Reading a binder interface one substitution at a time

The target is a stress protein from Synechococcales, and the sequence shown may be only one domain of it.

Target sequence: MEPEPLVCHILLICFTEKTSEAKIAEIWSLFEDLPNGCDGIEGIISVQCGSNNSPEGLSKGFTHSVVVMFDSVAARDAYTGTSTQPAAIKHLALKDVFLPAIKDIIVLDFSPGS

Starting binder sequence, 64 residues: EKYYVSFKAKDEDGKYPAWVYIDEDNGVTVFPIEDDDLVKKYGEKNAVFSFDSEEAYLEWLKNQ

Predicted starting complex, target first:
């Protein structure tokens, strides 16, 4: 059986000025909790969240990032949804808290080696 | 029970994927949204809304 292609799901985030450190910590906890519980997302290899510490001056105002590694395209699709597939409920619950806190976001997904 | 309404940006086929999710103790029920005006209004923003009851959802829907 051929291994499924991994998917690296990357968020580049700019929070609003009123978004507190406590709110950011809450959002990080929601991301880190994605694999857990009865609604837990299967196929998450890792979740990493943090502040942008790049010294190169090329960040274009984005101050934070989240990276979720999925073990397959199917796992990523089950989480985010597609044009024909609804998202996981935890994706919706997370976005409900996350989206009002951000000013701007870029999302990029890729499979390593592509 | 909790209701979520989710809108996605226009896909490659020119459709705006949109769903209502009803999260209950015994599982999640999902319906597509077929109201063209509603999907166009919120699709470009990837909007998500939540409601703590069917009444709150229906009131929101009425005011759209």
């Amino acid at each position: 059986m051929e291994p499924e292609p991994l998917v690296c799901h990357i968020l580049l985030i700019c929070f609003t000025e009123k978004t507190s450190e406590a709110k950011i910590a809450e959002i990080w906890s929601l991301f880190e909790d994605l694999p857990n519980g009865c609604d837990g997302i299967e196929g998450i290899i890792s979740v990493q969240c943090g502040s942008n510490n790049s010294p190169e001056g090329l960040s274009k105002g984005f101050t934070h990032s989240v990276v979720v590694m999925f073990d397959s395209v199917a796992a990523r699709d089950a989480y985010t949804g597609t044009s024909t597939q609804p998202a996981a409920i935890k994706h919706l619950a997370l976005k409900d808290v996350f989206l009002p806190a951000i000013k701007d976001i870029i999302v990029l997904d890729f499979s390593p080696g592509s | 029970e909790k209701y979520y309404v989710s809108f996605k940006a226009k896909d490659e086929d020119g459709k705006y994927p949109a769903w209502v999710y009803i999260d209950e103790d015994n599982g999640v029920t999902v319906f597509p949204i077929e109201d063209d005006d509603l999907v166009k209004k919120y699709g470009e923003k990837n909007a998500v809304f939540s409601f703590d009851s069917e009444e709150a959802y229906l009131e929101w829907l009425k005011n759209q």

Every structure and every binding outcome here is a computed prediction; nothing was measured in the laboratory.

Answer with up, down, or flat: how does swapping two aromatics, Tyr4Trp + Trp19Tyr, affect predicted binding? Down, and by a wide margin. In the parent sequence, the binder's Tyr4 sits on strand 1 against the target's Ile89, Leu92, Ala93 and Asp96, while its Trp19, on strand 2, covers the target's Thr84, Gln85 and Pro86. With the two exchanged, the prediction no longer places either residue reliably. Both positions stay aromatic, so the likely problem is size: each site seems to suit the ring it already had. The pair was changed together, so the blame can't be divided. The parent sequence stays as it was.

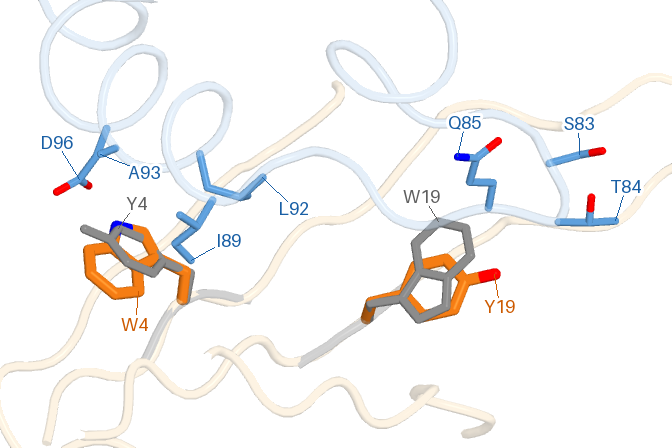
Tyr4Trp + Trp19Tyr laid onto the parent's pose, near target residues Thr84, Gln85, Ile89 and Leu92; the old side chains are gray, the new ones orange and the target's residues blue. Here and below, any dashes link polar atoms that lie close in one sampled model; the text goes by what most predictions agree on, which may be fewer bonds.

Does Tyr21Phe leave predicted binding unchanged? No, it goes down, and the drop is large. The binder's Tyr21, in the middle of strand 2, lies against the target's Pro86, Ile89 and Leu92, and its side chain hydrogen-bonds to the backbone of the target's Ala87. Phenylalanine keeps the ring and loses only the hydroxyl, yet the modelled complex loses its definite arrangement. The inference is that the hydrogen bond matters here as well as the greasy contact. Tyr21 is kept.

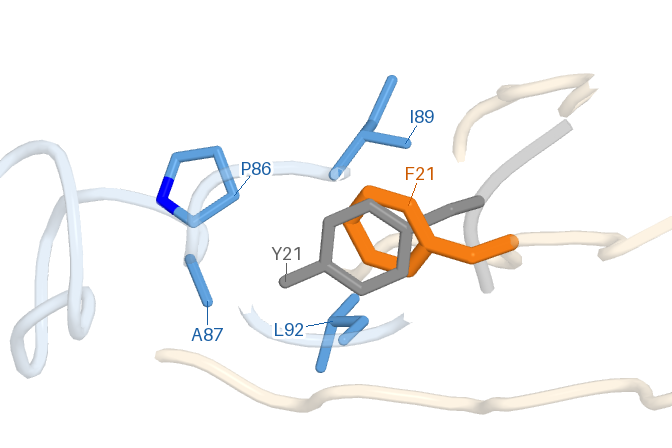
Tyr21Phe, beside target residues Pro86, Ala87, Ile89 and Leu92.

Does Tyr4Ala cost us anything in predicted binding to the target? Yes, a great deal is lost. This candidate cuts the strand 1 side chain back to a single methyl group. The parent's Tyr4 reaches four target residues, Ile89, Leu92, Ala93 and Asp96, and alanine is too small to cover that area. No dependable contacts can be read from the result, but the loss of hydrophobic surface is a reasonable explanation. Tyr4 remains in the parent sequence.

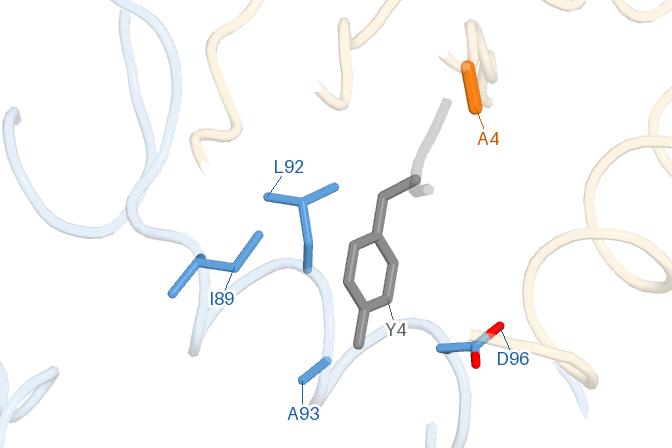
Tyr4Ala laid onto the parent's pose, with target residues Ile89, Leu92, Ala93 and Asp96.

Would the Tyr21Phe + Ser50Gly variant be preferred over the parent sequence for engaging the target? No, the parent is predicted to bind far better. The phenylalanine gives up the hydroxyl that bonds to the target's Ala87 backbone. Ser50, on the binder's strand 4, hydrogen-bonds to the target's Asp96, and glycine has no side chain to do so. The model has no firm placement for this candidate. Two polar contacts are put at risk at once, which fits the large drop, though the pair can't show how much each contributes. Neither substitution is carried forward.

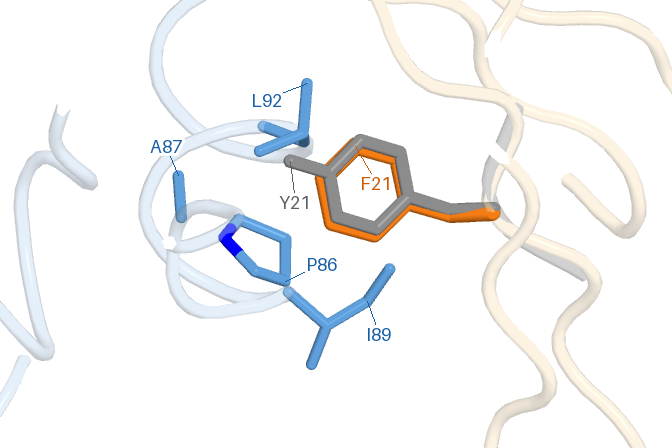
The Tyr21Phe part of this candidate laid onto the parent's pose, near target residues Pro86, Ala87, Ile89 and Leu92.

What happens to predicted binding in the Trp19His + Ser50Pro variant? It likely goes down, and steeply. Histidine replaces the broad strand 2 ring that covers the target's Thr84, Gln85 and Pro86, and proline removes the strand 4 hydroxyl that bonds to the target's Asp96. The predicted interface becomes too uncertain to read. Histidine is smaller and more polar than tryptophan, and proline is often disruptive within a strand, so either change could plausibly do harm. The parent keeps Trp19 and Ser50.

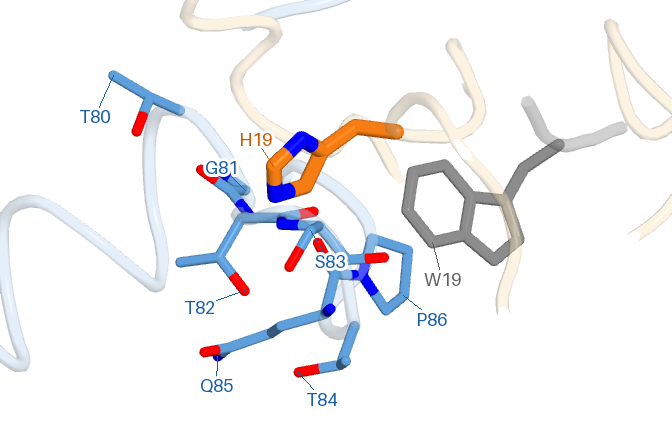
Trp19His laid onto the parent's pose, near target residues Ser83, Thr84, Gln85 and Pro86.

Answer with up, down, or flat: how does Asp11Thr + Val30Leu affect predicted binding? Down, by a large amount. Asp11 is in a binder loop beside the target's Ser83, and Val30 is on strand 3 against the target's Pro86. Threonine removes a negative charge; leucine adds bulk and stays hydrophobic. The computed complex offers no contacts solid enough to say which change hurts, so the cause stays open. Both original residues are retained.

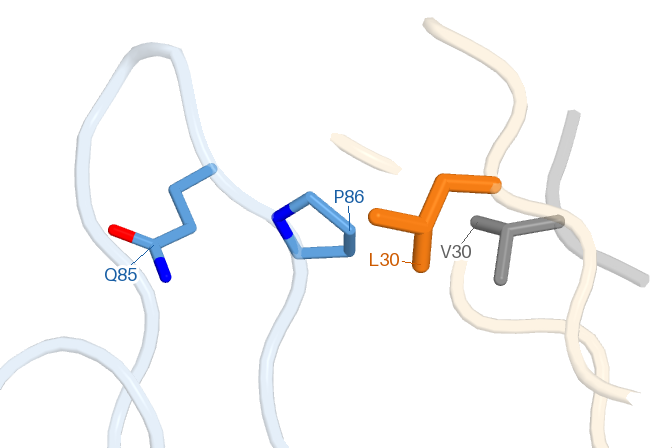
Val30Leu laid onto the parent's pose, facing target residues Gln85 and Pro86.

Does Ser6Gly leave predicted binding unchanged? No, it falls sharply. The binder's Ser6 is on strand 1, two residues along from Tyr4, and touches only the target's Leu92. That is a modest contact to lose. Glycine also makes a chain more flexible, and a looser strand 1 may be the larger cost, although the prediction is too unsettled to confirm it. Ser6 stays.

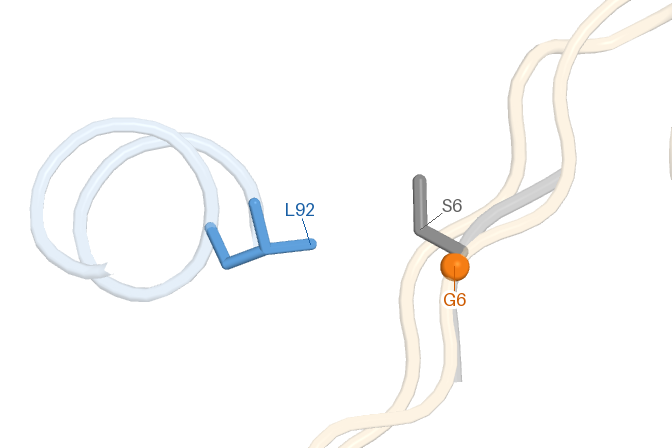
Ser6Gly laid onto the parent's pose, next to the target's Leu92.

Does Ser50Ala cost us anything in predicted binding? Yes, the loss is large. This candidate tests the strand 4 serine alone. Alanine is nearly the same size but has no hydroxyl, so it can't make the parent's hydrogen bond to the target's Asp96. The modelled pose becomes unreliable. Since so little else changes, the missing hydrogen bond is the natural suspect, and it also fits the earlier failures with glycine and proline here. Ser50 is kept.

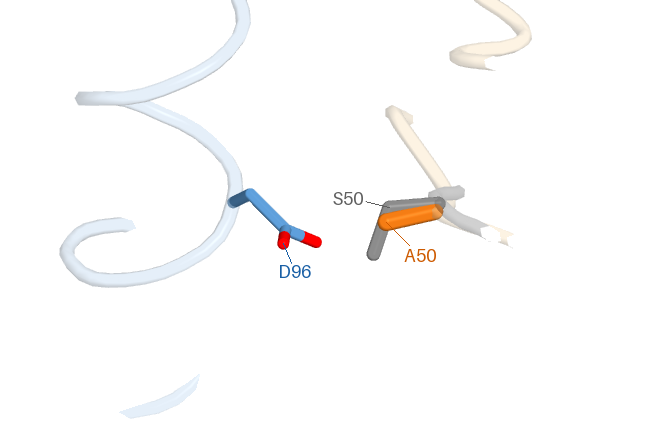
Ser50Ala laid onto the parent's pose, facing the target's Asp96.

Would the Val28Phe + Val48Ala variant be preferred over the parent sequence? No, the parent is predicted to bind much better. Val28, on strand 3, rests on the target's Ile89. Val48, on strand 4, covers the target's Leu92, Lys95 and Leu99. The candidate enlarges the first and shrinks the second, and the docked arrangement is no longer well defined. Too much bulk at one site, too little at the other, or both could be responsible. The valines stay.

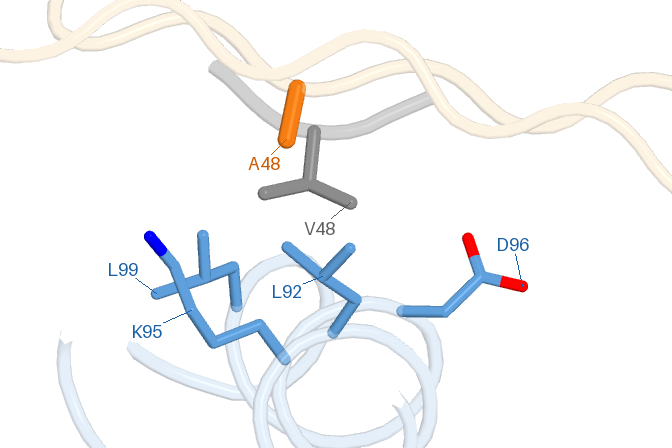
The Val48Ala part of this candidate, near target residues Leu92, Lys95, Asp96 and Leu99.

What happens to predicted binding in the Tyr21Arg variant? It likely goes down, again by a lot. Arginine puts a long, positively charged side chain where the binder's Tyr21 had lain against the target's Pro86, Ile89 and Leu92. Arginine can form hydrogen bonds, but it is a poor replacement for an aromatic ring on a greasy surface, which probably explains the result. No stable set of contacts emerges, and Tyr21 is retained.

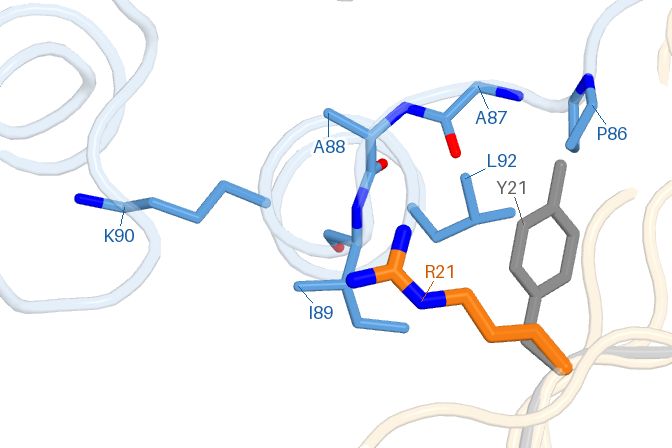
Tyr21Arg laid onto the parent's pose, near target residues Pro86, Ala87, Ile89 and Leu92.

Answer with up, down, or flat: how does Tyr4Trp + Val48Ala affect predicted binding? Down, far below the parent. The larger indole goes in on strand 1, where Tyr4 meets the target's Ile89, Leu92, Ala93 and Asp96, while strand 4 gives up part of its cover over Leu92, Lys95 and Leu99. The two sites share the target's Leu92, but the added bulk evidently doesn't make up for the lost bulk. The model can't settle the interface, and the effects can't be separated. Neither substitution is adopted.

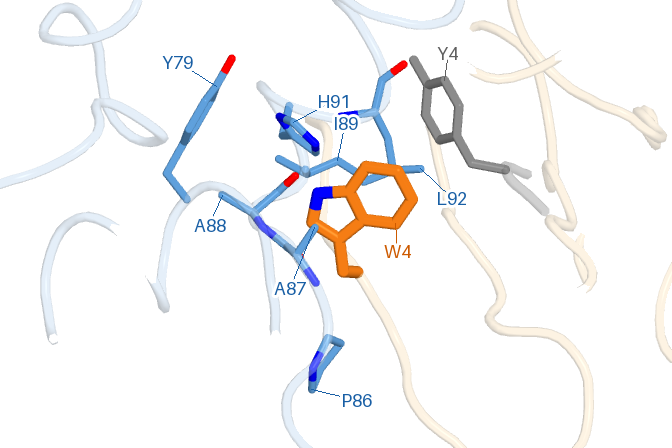
Tyr4Trp laid onto the parent's pose, near target residues Pro86, Ile89 and Leu92.

Does Pro17His + Asp23Glu leave predicted binding unchanged? No, it goes up. Pro17, in a binder loop, touches the target's Ser83; His17 touches both Ser83 and Thr84. On strand 2, Asp23 had rested on the target's Ile89, and the longer Glu23 comes near the target's Asp39, a like charge and so a probable blemish. Elsewhere, the binder's Lys2 gains a salt bridge with the target's Asp96, an attraction between opposite charges that may help. Some contacts are lost too, including Tyr21 with Pro86 and Val48 with Lys95. The gain belongs to the pair, and both substitutions enter the new parent sequence.

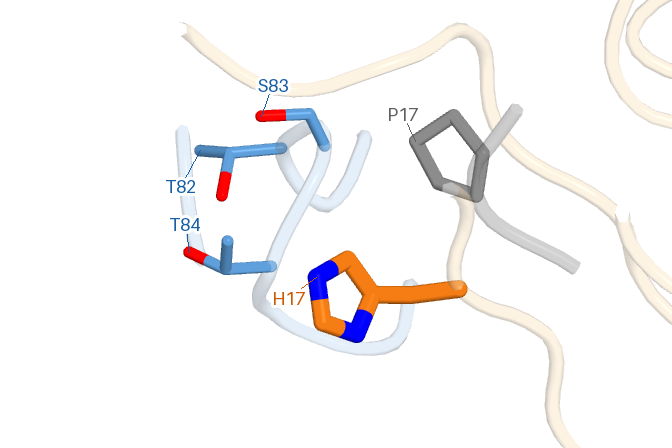
Pro17His, beside target residues Thr82, Ser83 and Thr84.

Does Tyr21Trp cost us anything in predicted binding? Yes, heavily. In the new parent, the binder's Tyr21 lies on the target's Ala87, Ile89 and Leu92 and still bonds to the Ala87 backbone through its side chain. Tryptophan is aromatic but larger, and it lacks tyrosine's hydroxyl. The prediction loses its grip on the pose. As with phenylalanine, being aromatic is apparently not enough here. The parent sequence is unchanged.

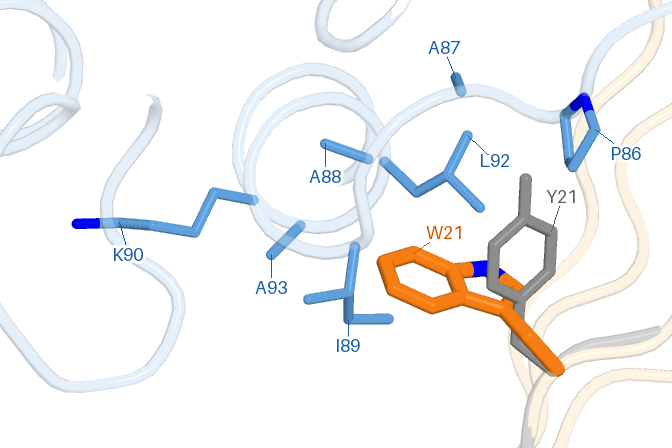
Tyr21Trp laid onto the parent's pose, near target residues Pro86, Ala87, Ile89 and Leu92.

Would the Val30Ala variant be preferred over the parent sequence for engaging the target? No, the parent is predicted to bind better, by a clear but not extreme margin. The strand 3 alanine still touches the target's Pro86, only with less side chain. Around it, the binder's Tyr21 regains Pro86 and Asn46 forms a hydrogen bond to the target's Lys95, but Lys2 loses its salt bridge with Asp96 and Ser6 loses Leu92. The smaller hydrophobic surface probably counts against alanine. Val30 stays.

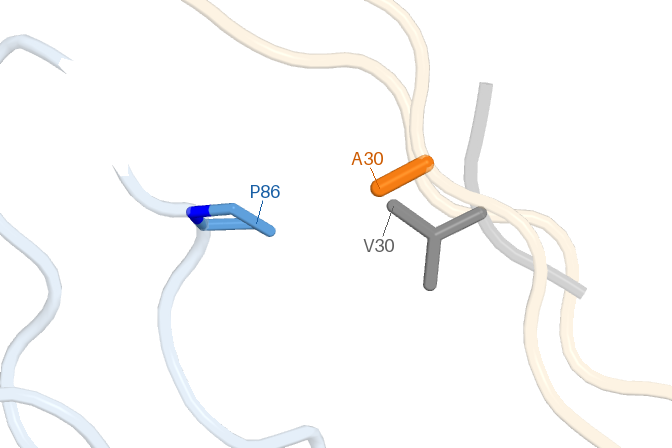
Val30Ala, facing the target's Pro86.

What happens to predicted binding in the Val48Phe variant? It likely goes up. The parent's Val48, on strand 4, touches only the target's Leu92. Phe48 reaches Leu92, Lys95, Asp96 and Leu99. The backbones of the binder's Ala9 and Lys10 also gain hydrogen bonds to the target's Ser83, while Ser6 loses its contact with Leu92. The larger ring covers more of the target's helix, a likely reason for the gain. Phe48 is carried forward.

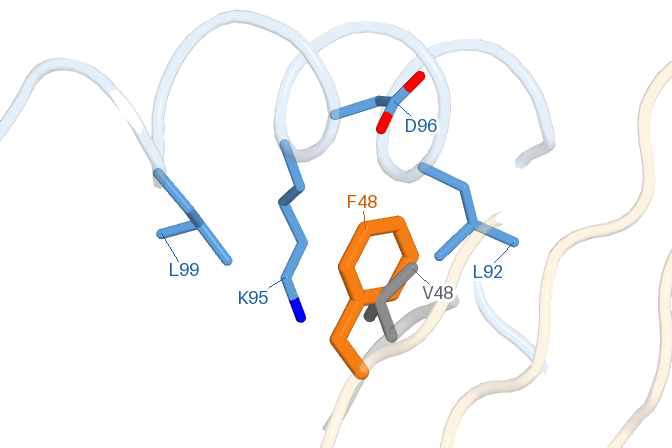
Val48Phe, near target residues Leu92, Lys95, Asp96 and Leu99.

Answer with up, down, or flat: how does Tyr4Phe + Glu23Asp affect predicted binding? Flat. Phe4 keeps all four of Tyr4's target contacts, Ile89, Leu92, Ala93 and Asp96. Asp23, like Glu23, rests on the target's Ile89. The unchanged contacts suit the unchanged outcome, and they suggest that the ring at position 4 matters more than its hydroxyl. Two small effects could still be cancelling out. With nothing gained, the parent keeps Tyr4 and Glu23.

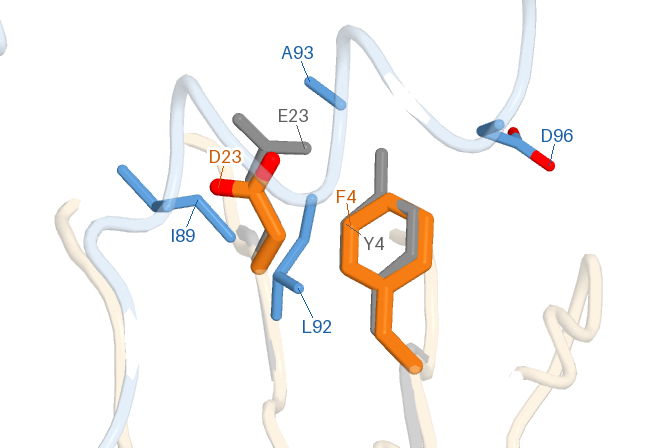
Tyr4Phe + Glu23Asp, near target residues Ile89, Leu92, Ala93 and Asp96.

Does Val28Met leave predicted binding unchanged? No, it goes down by a large amount. Met28, on strand 3, still touches the target's Ile89, as Val28 did. Val30 even gains the target's Pro86, while the binder's loop gives up its contacts with Ser83 through Lys8, Ala9 and Lys10. These changes don't clearly account for so large a drop. Methionine is longer and more flexible than valine, and may simply fit less well. Val28 remains.

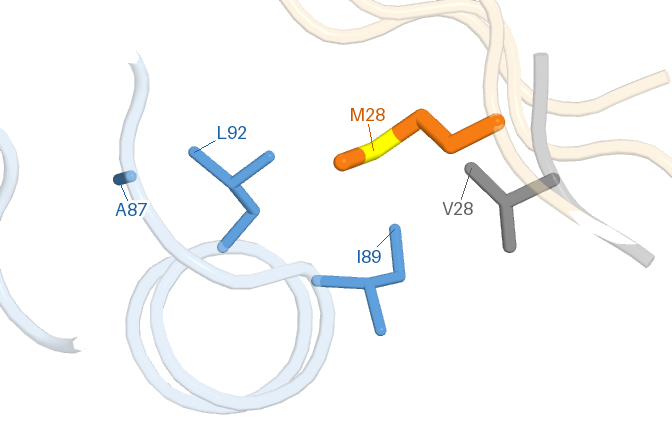
Val28Met, beside target residues Ala87, Ile89 and Leu92.

Does His17Ser cost us anything in predicted binding? No, it gains. Ser17 keeps the loop's contact with the target's Ser83 and drops the one with Thr84. The binder's Asp11 now hydrogen-bonds to Ser83, and Val30 touches Pro86. The same Lys8, Ala9 and Lys10 contacts with Ser83 that vanished with Met28 vanish here too, so their loss can't by itself explain that candidate's fall. Glu23 again sits near the like-charged Asp39. A small polar residue seems to serve this polar patch better than a bulkier ring. Ser17 is adopted.

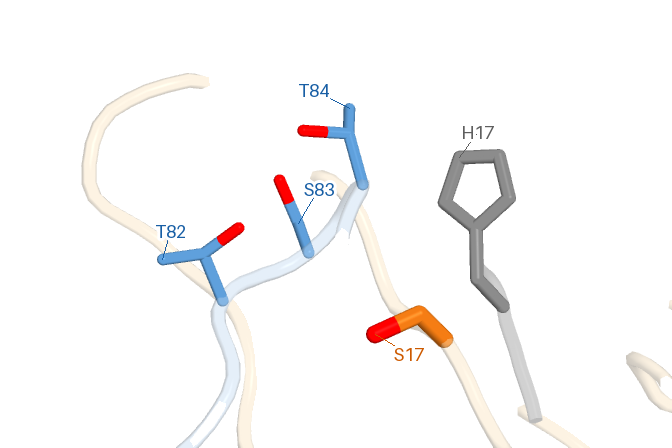
His17Ser, beside target residues Thr82, Ser83 and Thr84.

This last candidate is the overall best, and it is predicted to bind far better than the starting design. It carries Pro17Ser, Asp23Glu and Val48Phe relative to the start.

Final binder sequence: EKYYVSFKAKDEDGKYSAWVYIEEDNGVTVFPIEDDDLVKKYGEKNAFFSFDSEEAYLEWLKNQ

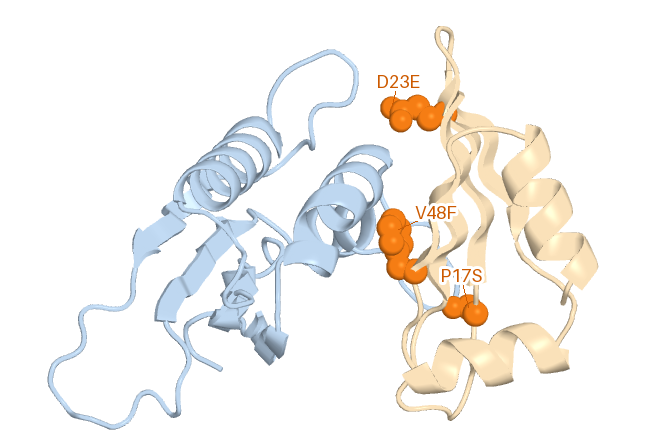
The whole final complex, with the target in pale blue, the binder in pale orange and the side chains that differ from the start as orange spheres.

What does this target want from a binder? The predictions favor a greasy center edged with a few well-placed polar contacts. At position 21, they favor tyrosine specifically: its ring covers the target's Pro86, Ala87, Ile89 and Leu92 while its hydroxyl bonds to the Ala87 backbone, and phenylalanine, tryptophan and arginine all fare far worse. At position 4, an aromatic ring of tyrosine's size is favored. Phenylalanine appears tolerated, alanine does not, and tryptophan fails in both pairs that include it.

Position 48 rewards size, with phenylalanine spreading over the target's Leu92, Lys95, Asp96 and Leu99. Alanine there appears only in failing pairs, so its own cost is unproven. Positions 28 and 30 favor valine, against the target's Ile89 and Pro86. Methionine at 28 and alanine at 30 both lose ground alone, while phenylalanine at 28 and leucine at 30 were seen only in losing pairs. Trp19, over the target's Thr84, Gln85 and Pro86, is best left in place, though it too was tested only in pairs.

Among the polar positions, Ser50 should keep its hydroxyl for the target's Asp96. Lys2 can add a salt bridge to that same residue. Ser6 shouldn't become glycine, even though its contact with Leu92 is absent from the final design. In the loop facing the target's Ser83, a small polar residue at position 17 is favored, and Asp11 is worth keeping, with the doubt that it was changed only alongside Val30. Position 23 accepts either acid with little apparent difference, but both were judged within pairs, and glutamate's closeness to the target's Asp39 remains a weak spot.

The things to avoid are trimming the central side chains, placing a charge at position 21, and assuming that one aromatic can stand in for another.